Antibody substitutions against a Roseovarius DUF6894 family protein

The target is a DUF6894 family protein from Roseovarius, and the sequence used here may be a single domain of it.

Target sequence: MAHFYFDVNDGRKRSVDDYGVTYNIKDEAKQAAMRELSLIIRDDLPDGERANYVVTVRDETSTPIYVVMAAVMGESLLEYT

The binder is an antibody Fv. Starting sequences: VH: QVQLVQSGAEVKKPGASVKVSCKASGYTDTDAPTNWVRQAPGQGLEWMGWIKPDDGKPNYAQKVQGRVTMTADTSTSTAYMDLRSLRSDDTAVYYCARPDEDEEIYYGFLMDVWGQGTTVTVSS VL: DIVMTQTPLSLSVTPGQPASISCKSSQSSLDDDVSGIRYWYLQKPGQPPQLLIYEALFQYSGVPDRFSGSGSGTDFTLKISRVEAEDVGIYYCMQLADGTFTFGQGTKVEIK

Structure prediction before any mutation:
Amino acid sequence: MAHFYFDVNDGRKRSVDDYGVTYNIKDEAKQAAMRELSLIIRDDLPDGERANYVVTVRDETSTPIYVVMAAVMGESLLEYT
Amino acid sequence: QVQLVQSGAEVKKPGASVKVSCKASGYTDTDAPTNWVRQAPGQGLEWMGWIKPDDGKPNYAQKVQGRVTMTADTSTSTAYMDLRSLRSDDTAVYYCARPDEDEEIYYGFLMDVWGQGTTVTVSS
Amino acid sequence: DIVMTQTPLSLSVTPGQPASISCKSSQSSLDDDVSGIRYWYLQKPGQPPQLLIYEALFQYSGVPDRFSGSGSGTDFTLKISRVEAEDVGIYYCMQLADGTFTFGQGTKVEIK
């Protein structure tokens, strides 16, 4: 059992996790980071054509041990006027 | 704004030791580690380690493990790097680096404030 | 040990033209625990390094919009959309993994 912290950066705001979550093993925390990333993207409707997201996992010593990131880009294939 | 001021240049002979200081100003309260990075003439940057003031437990790069001691004095807001058994290939500029006072995101793993550098020359 | 390899090692750019610097980390094994935070630094002549990009993707405070970072996994890229005279210096990628920092060997960028 270990306690992990999940920090989020969506390019507009960086949120530091002060609470954390306990998991049995480190691989569960990595999976949780991937899930958190997907939920942030689902709930965030970016205003521009590009958005960047990073979730960082820290251990109990506040040392970063895992990072997951995604870039979302929309592009028009036809231009009107 | 955090500023880092390092001690002056040093000229040493092989086998001696050197102690470089890094004084922080503009702090109010922080547990952020101080990193030490060196750069030999005409070479790239090489990380040497960091020291957190709150637990005094350093993390050293393997290349310098056993020859380096990093300490911090919270009463003077000063970090120190002591490199022993100096060799000619230790000739370098030594930098300290740490987070800005307002930057708590990485708990001291961001190197966004740098000292001016301390030149250490090791020659016979 | 992780090795960070930059390409190119030297770059000569006409002012106003784009530049691109690549950084590749050695995955010292097929170990899925090698997961690091990536950074880009610029060291101008006679100065200490300055942070440009953190978390691979985000510009540090005060960094011009012409600097951008991209990539994931072992491959990361710094792009300068239009190189200016003040951009001359040596660019370093850096990785933080397991409390250990590793710099790339540097890329010298010159005008002309």

The site lies mostly on the target's strands and neighbouring loops. It includes polar and charged residues such as Asn9, Arg14 and Asn52, hydrophobic ones such as Val54, Val67 and Met69, and a loop from Thr61 to Pro64. Lys26 and Lys30 contribute from a helical part.

Binder residues are always marked VH or VL, and unmarked residues belong to the target. Numbering runs sequentially along each chain and follows no antibody scheme. All structures and binding effects here are predictions from evaluating modelled interfaces, not measurements. Each design is made from, and compared with, the best so far, called the working design.

The first design combines VL p.Ile37Tyr in CDR-L1 with VL p.Gly99Asn in CDR-L3. The isoleucine rests against Pro64, and the glycine grazes Thr63. By the model, the pair is less likely to bind, so it is dropped. No reliable pose emerges to show new contacts. A tyrosine ring may be too bulky beside Pro64, but either substitution could be responsible.

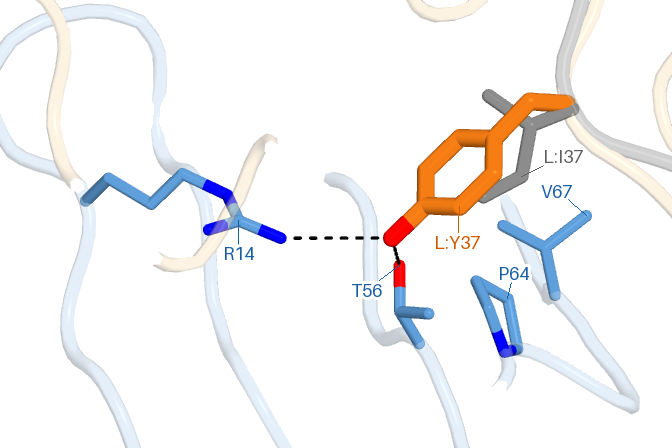
VL p.Ile37Tyr near Arg14, Thr56, Pro64 and Val67, with the old side chain gray, the new one orange and target residues blue. Throughout, dashed lines are the polar contacts of just the one model drawn; the description keeps to bonds found in a majority of the models.

VH p.Tyr107Phe removes the hydroxyl from a CDR-H3 tyrosine that lies against Arg58. The model finds this design about as likely to bind, and the tyrosine stays. Although the variant's placement is uncertain, the result suggests that the hydroxyl contributes little.

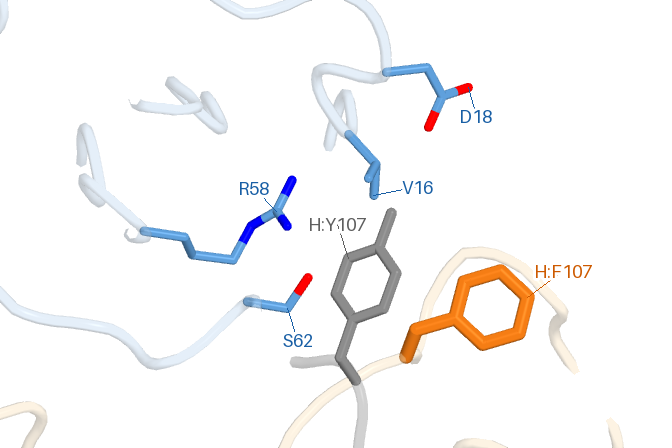
VH p.Tyr107Phe laid onto the earlier design's pose, with Val16, Asp18, Arg58 and Ser62.

In CDR-L1, VL p.Ser35Asp replaces a serine that hydrogen-bonds to the backbone of Val67. The predicted likelihood of binding hardly moves, and the substitution is not kept. With no dependable pose, it is unclear whether aspartate finds another contact or the original bond matters little.

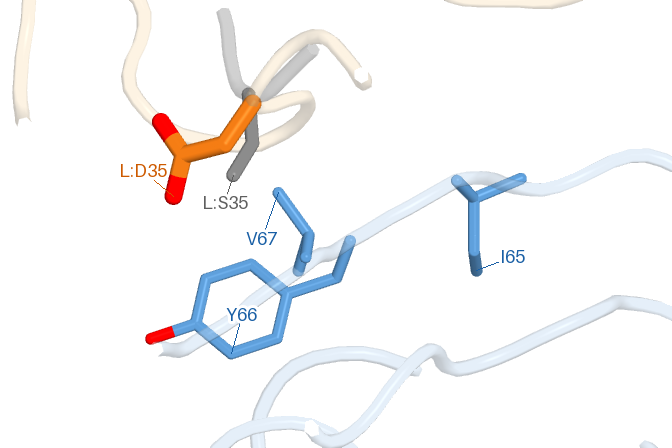
VL p.Ser35Asp beside Ile65, Tyr66 and Val67.

VH p.Tyr107Ser is paired with VL p.Phe58Met. The tyrosine contacts Arg58, while the CDR-L2 phenylalanine sits against Asn9, Gly11, Asn52 and Val54. Binding is modelled as roughly equally likely, leaving the working design as it is. The new contacts cannot be assigned, but neither ring appears essential at this stage, unless the two effects cancel.

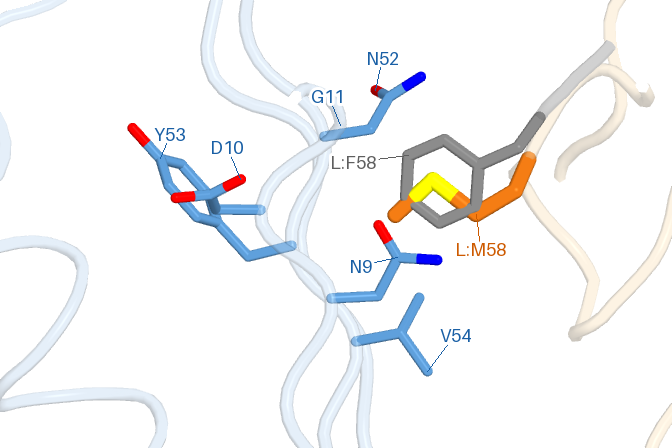
VL p.Phe58Met among Asn9, Gly11, Asn52, Tyr53 and Val54.

Another design makes two CDR-H3 substitutions, VH p.Tyr106Ile and VH p.Phe109Met. The tyrosine only brushes Arg14, and the phenylalanine covers Thr63 and Pro64. The model rates the result less likely to bind, and it is set aside without a trustworthy pose. Aromatic rings often stack well on proline, so losing that ring is a plausible cost, though the isoleucine may also contribute.

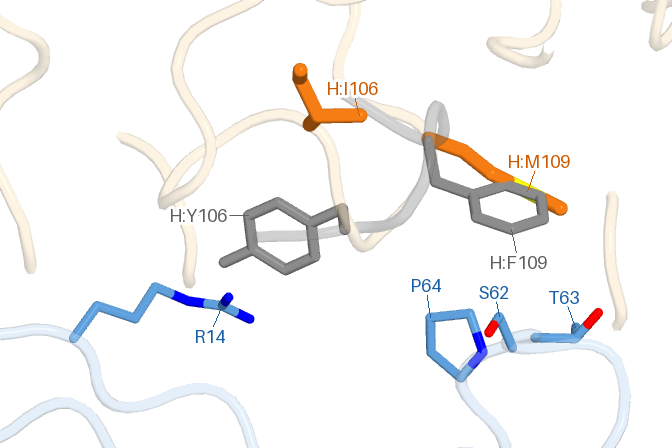
VH p.Tyr106Ile and VH p.Phe109Met with Arg14, Ser62, Thr63 and Pro64.

VH p.Tyr107Ser on its own takes away the ring that meets Arg58. The design is neither more nor less likely to bind, by the model, and is not adopted. Its pose is uncertain, but the Arg58 contact seems dispensable. The result also implies that VL p.Phe58Met is near neutral in the earlier pairing.

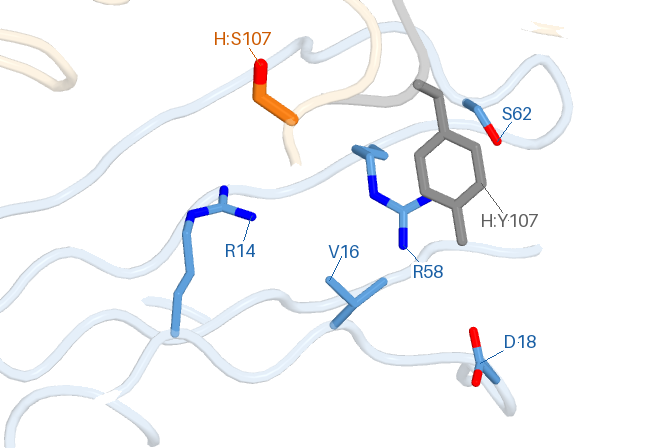
VH p.Tyr107Ser laid onto the earlier design's pose, near Arg14, Val16, Asp18 and Arg58.

VH p.Ile105Glu comes with VL p.Ile37Phe. The VH isoleucine leans on Arg14 and the VL isoleucine on Pro64. Together the substitutions make binding less likely in the model, and both are discarded. There is no reliable structure to inspect. Glutamate could in principle pair with Arg14, but any such gain may be outweighed by lost packing or a crowded ring at VL 37.

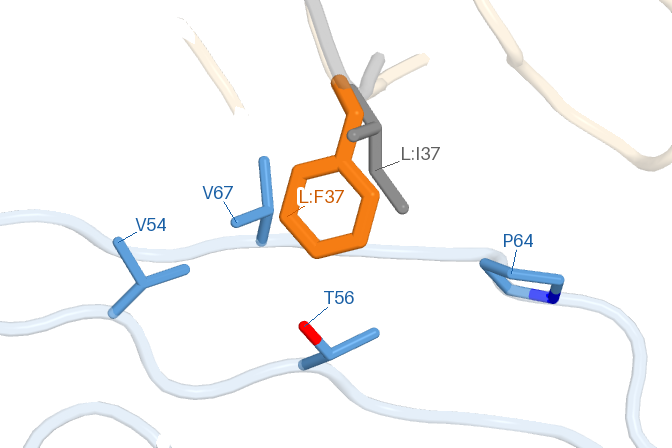
VL p.Ile37Phe with Val54, Thr56, Pro64 and Val67.

VL p.Leu57Gly removes a CDR-L2 side chain that packs against Asn52 and Met69. The model considers this design less likely to bind, so the leucine remains. The variant cannot be placed with confidence. Glycine probably gives up a useful hydrophobic contact, and it may also loosen the loop.

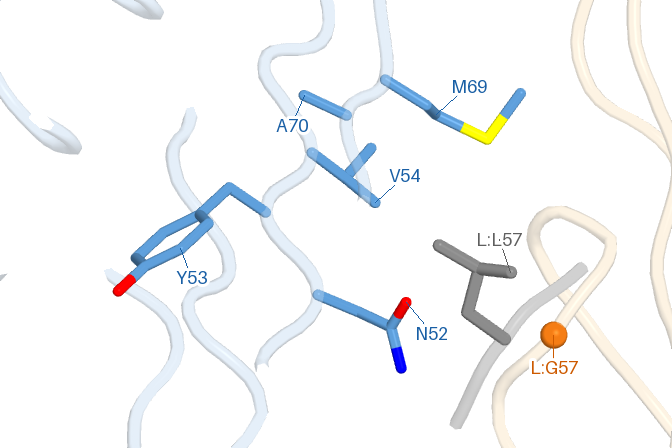
VL p.Leu57Gly near Asn52, Val54, Met69 and Ala70.

VH p.Phe109Leu and VL p.Phe58Val turn two rings into aliphatic side chains. The VH ring lies on Thr63 and Pro64, and the VL ring on Asn9, Gly11, Asn52 and Val54. Binding becomes less likely, by the model, and neither is carried forward. No firm pose is available. Leucine may cover the proline poorly, or valine may lack the reach of phenylalanine and methionine.

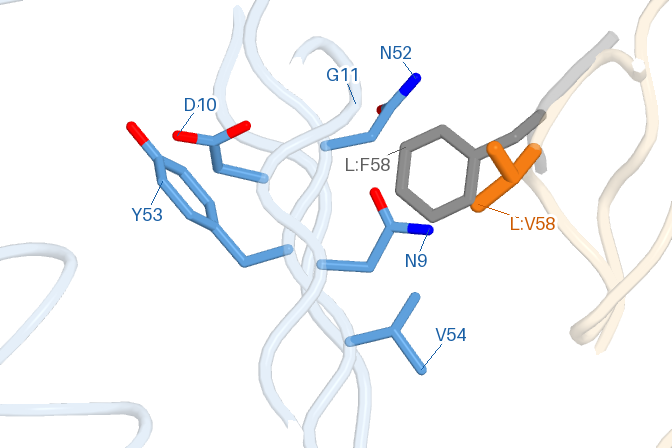
VL p.Phe58Val with Asn9, Gly11, Asn52 and Val54.

VH p.Tyr107Arg and VL p.Ile37Val alter the residues touching Arg58 and Pro64, respectively. This design is predicted to be less likely to bind and is left behind, its pose unresolved. The new arginine may be repelled by Arg58, while valine offers Pro64 less surface. Every substitution of VL Ile37 so far belongs to a losing pair, which hints that isoleucine fits well without isolating its effect.

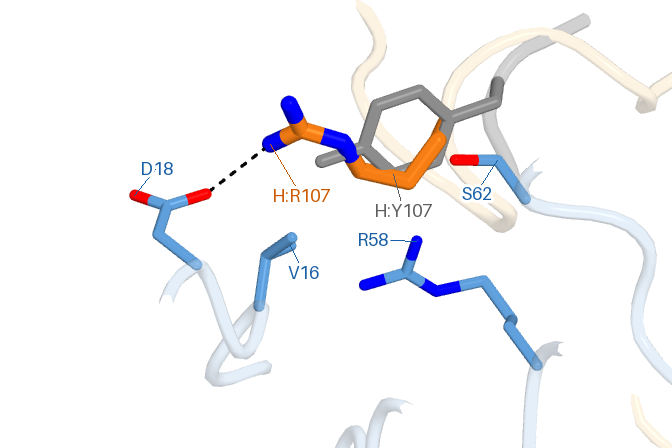
VH p.Tyr107Arg near Val16, Asp18, Arg58 and Ser62.

The neighbouring substitutions VH p.Ile105Pro and VH p.Tyr106Phe replace an isoleucine that packs against Arg14 and a tyrosine that just reaches it. The model sees about the same chance of binding, so the working design stands. The contacts are uncertain, but apparently neither the isoleucine nor the tyrosine hydroxyl is critical.

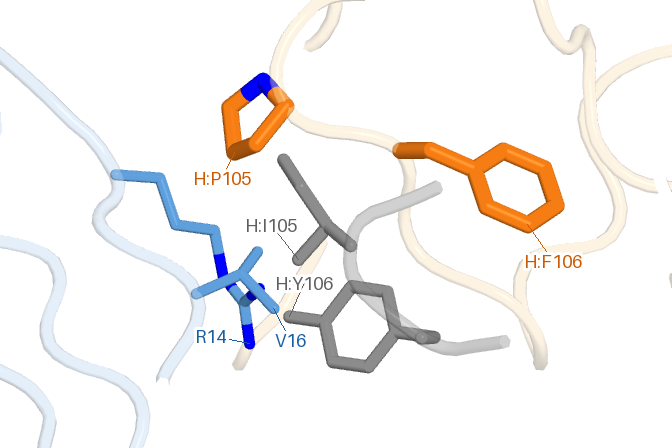
VH p.Ile105Pro and VH p.Tyr106Phe laid onto the earlier design's pose, with Arg14 and Val16.

VH p.Phe109Trp is combined with VL p.Gly99Gln. The phenylalanine contacts Thr63 and Pro64, and the glycine scarcely meets Thr63. By the model, this pair is more likely to bind, and it becomes the working design. Tryptophan packs along Ser62, Thr63 and Pro64 and hydrogen-bonds to the Ser62 backbone, while glutamine packs against Thr63. Elsewhere, VL Asp33 is no longer close to the like-charged Asp27. The indole offers a broad face and an NH donor, which plausibly suits this loop better than methionine or leucine, but the credit cannot be divided between the two substitutions.

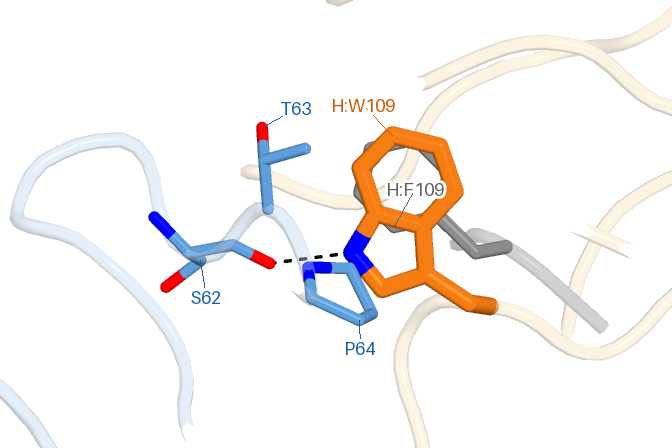
VH p.Phe109Trp against Ser62, Thr63 and Pro64.

In CDR-L2, VL p.Ala56Ile accompanies VL p.Leu57Ile. In the current working design the alanine touches Met69 and the leucine touches Asn52. The combination is less likely to bind, according to the model, and is rejected. VL Ile56 reaches Val67 and Met69, and VL Ile57 meets Asn52, Val54 and Met69. The contacts broaden, so they do not explain the decline.

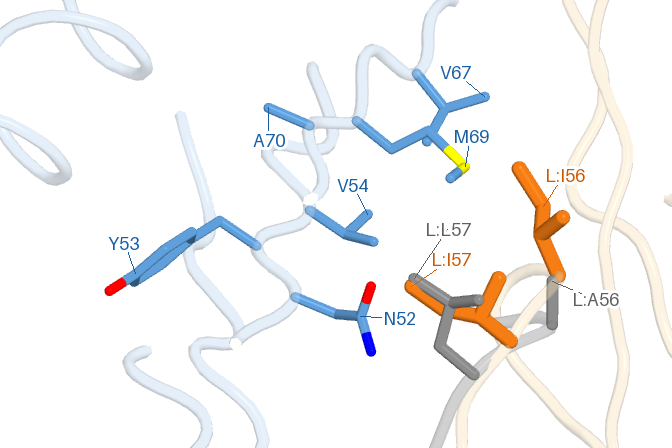
VL p.Ala56Ile and VL p.Leu57Ile with Asn52, Val54, Val67 and Met69.

VL p.Leu57Ile alone changes only the branching of the side chain beside Asn52. The model judges this design far less likely to bind, and leucine is retained. No convincing pose is found. Isoleucine branches next to the backbone and may distort the loop or its fit. The milder loss in the preceding pair suggests that VL p.Ala56Ile partly compensates.

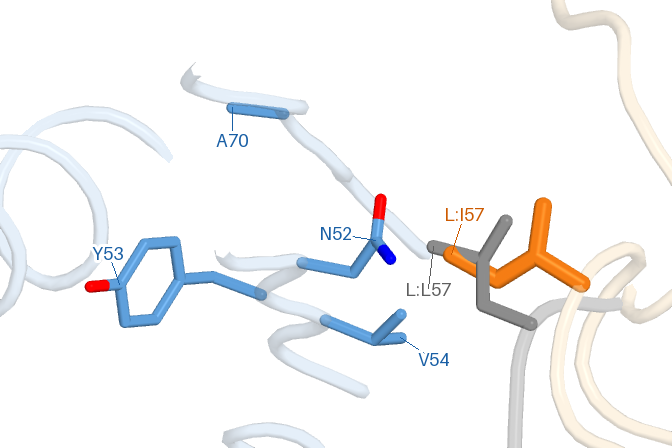
VL p.Leu57Ile beside Asn52, Tyr53, Val54 and Ala70.

VL p.Ala56Ile is now paired with VL p.Phe58Met, on either side of the leucine. The alanine contacts Met69, and the phenylalanine contacts Asn9, Gly11, Asn52, Tyr53 and Val54. This design is more likely to bind in the model and takes over as the working design. Both new side chains keep the same partners, but hydrogen bonds appear elsewhere: between the backbones of VH Glu104 and Arg14, from VL Glu55 to Thr56, and from the VL Leu57 backbone to Asn52. A larger hydrophobic residue next to a flexible methionine may let the Fv seat more closely. Neither substitution is isolated in this background.

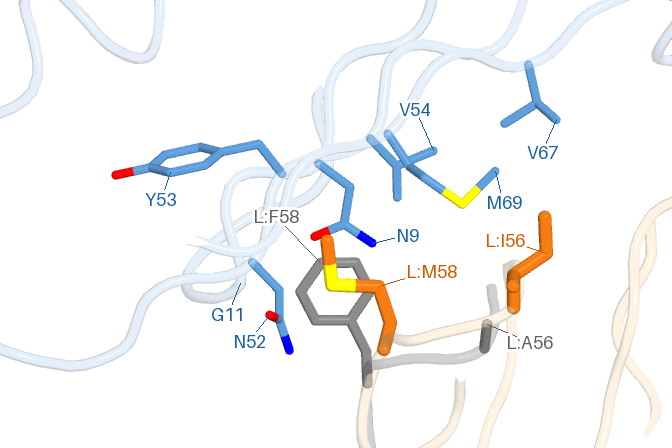
VL p.Ala56Ile and VL p.Phe58Met with Asn9, Asn52, Val54, Val67 and Met69.

VH p.Tyr107Ser is applied to this working design, in which the tyrosine packs against Arg14. Here the model makes binding less likely, and the tyrosine is kept. Serine hardly reaches Arg14, and both the backbone bond from VH Glu104 to Arg14 and the bond from VL Glu55 to Thr56 disappear. The ring seems to have gained a role in steadying the arginine, which would explain why a previously neutral substitution now has a cost.

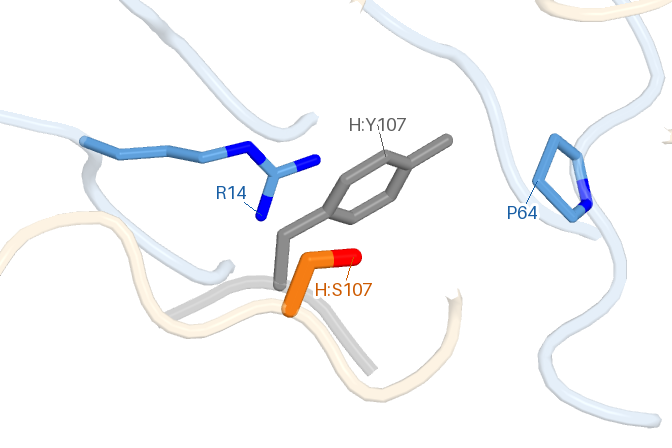
VH p.Tyr107Ser near Arg14 and Pro64.

VH p.Tyr106Asp replaces a ring in only glancing contact with Arg14 and Val16. The design is more likely to bind, by the model, and is carried forward. The aspartate packs against Val16 and makes a hydrogen bond to Arg14 through its own backbone. A smaller, acidic residue may let CDR-H3 settle beside the positive arginine, although no salt bridge between them is seen.

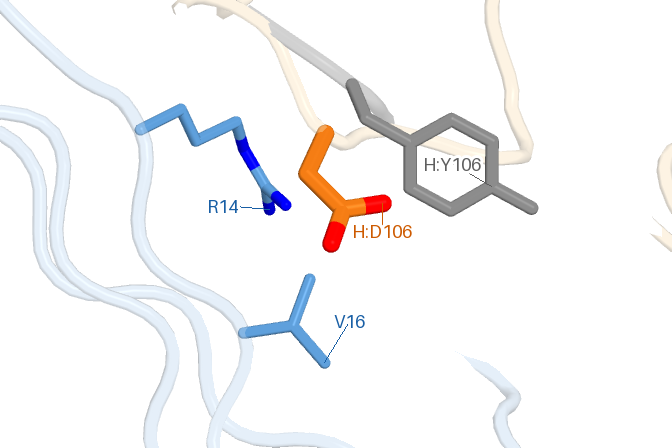
VH p.Tyr106Asp with Arg14 and Val16.

This last working design is the best overall. It carries VH p.Tyr106Asp, VH p.Phe109Trp, VL p.Ala56Ile, VL p.Phe58Met and VL p.Gly99Gln. The model rates it far more likely to bind than the starting Fv, with moderate confidence in the interface.

Final sequences: VH: QVQLVQSGAEVKKPGASVKVSCKASGYTDTDAPTNWVRQAPGQGLEWMGWIKPDDGKPNYAQKVQGRVTMTADTSTSTAYMDLRSLRSDDTAVYYCARPDEDEEIDYGWLMDVWGQGTTVTVSS VL: DIVMTQTPLSLSVTPGQPASISCKSSQSSLDDDVSGIRYWYLQKPGQPPQLLIYEILMQYSGVPDRFSGSGSGTDFTLKISRVEAEDVGIYYCMQLADQTFTFGQGTKVEIK

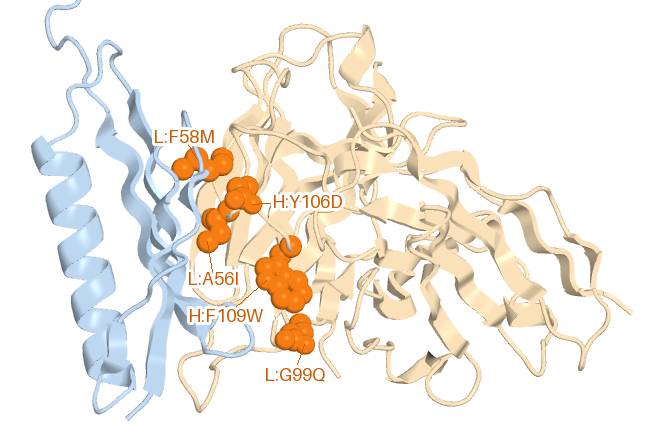
The whole final complex, with the target pale blue, the binder pale orange and side chains that differ from the start as orange spheres.

The predictions favor a binder that surrounds Arg14. VL Glu55 supplies a salt bridge, VH Tyr107 supplies a ring for packing, and VH Glu104 and VH Asp106 supply backbone hydrogen bonds. Nearby, VL Glu55 also bonds to Asn9 and Thr56, and the framework residue VL Tyr54 bonds to Asn9.

Across the strands, the predictions favor hydrophobic CDR-L2 side chains of particular shapes: VL Ile56 against Val67 and Met69, VL Leu57 against Asn52, Val54 and Met69, and VL Met58 reaching from Asn9 and Gly11 to Tyr53 and Val54. At the Thr61 to Pro64 loop, they favor packing combined with hydrogen bonding. VH Trp109, VL Ile37 and VL Leu96 enclose Pro64, the tryptophan bonds to the Ser62 backbone, and VL Gln99 bonds to Thr63 and the Thr61 backbone.

The clearest substitutions to avoid, by the model, are isoleucine or glycine at VL 57, and serine at VH 107 once that ring lies on Arg14. Replacing VL Ile37 or making VH 109 aliphatic also looks unfavorable, though that evidence comes only from paired substitutions.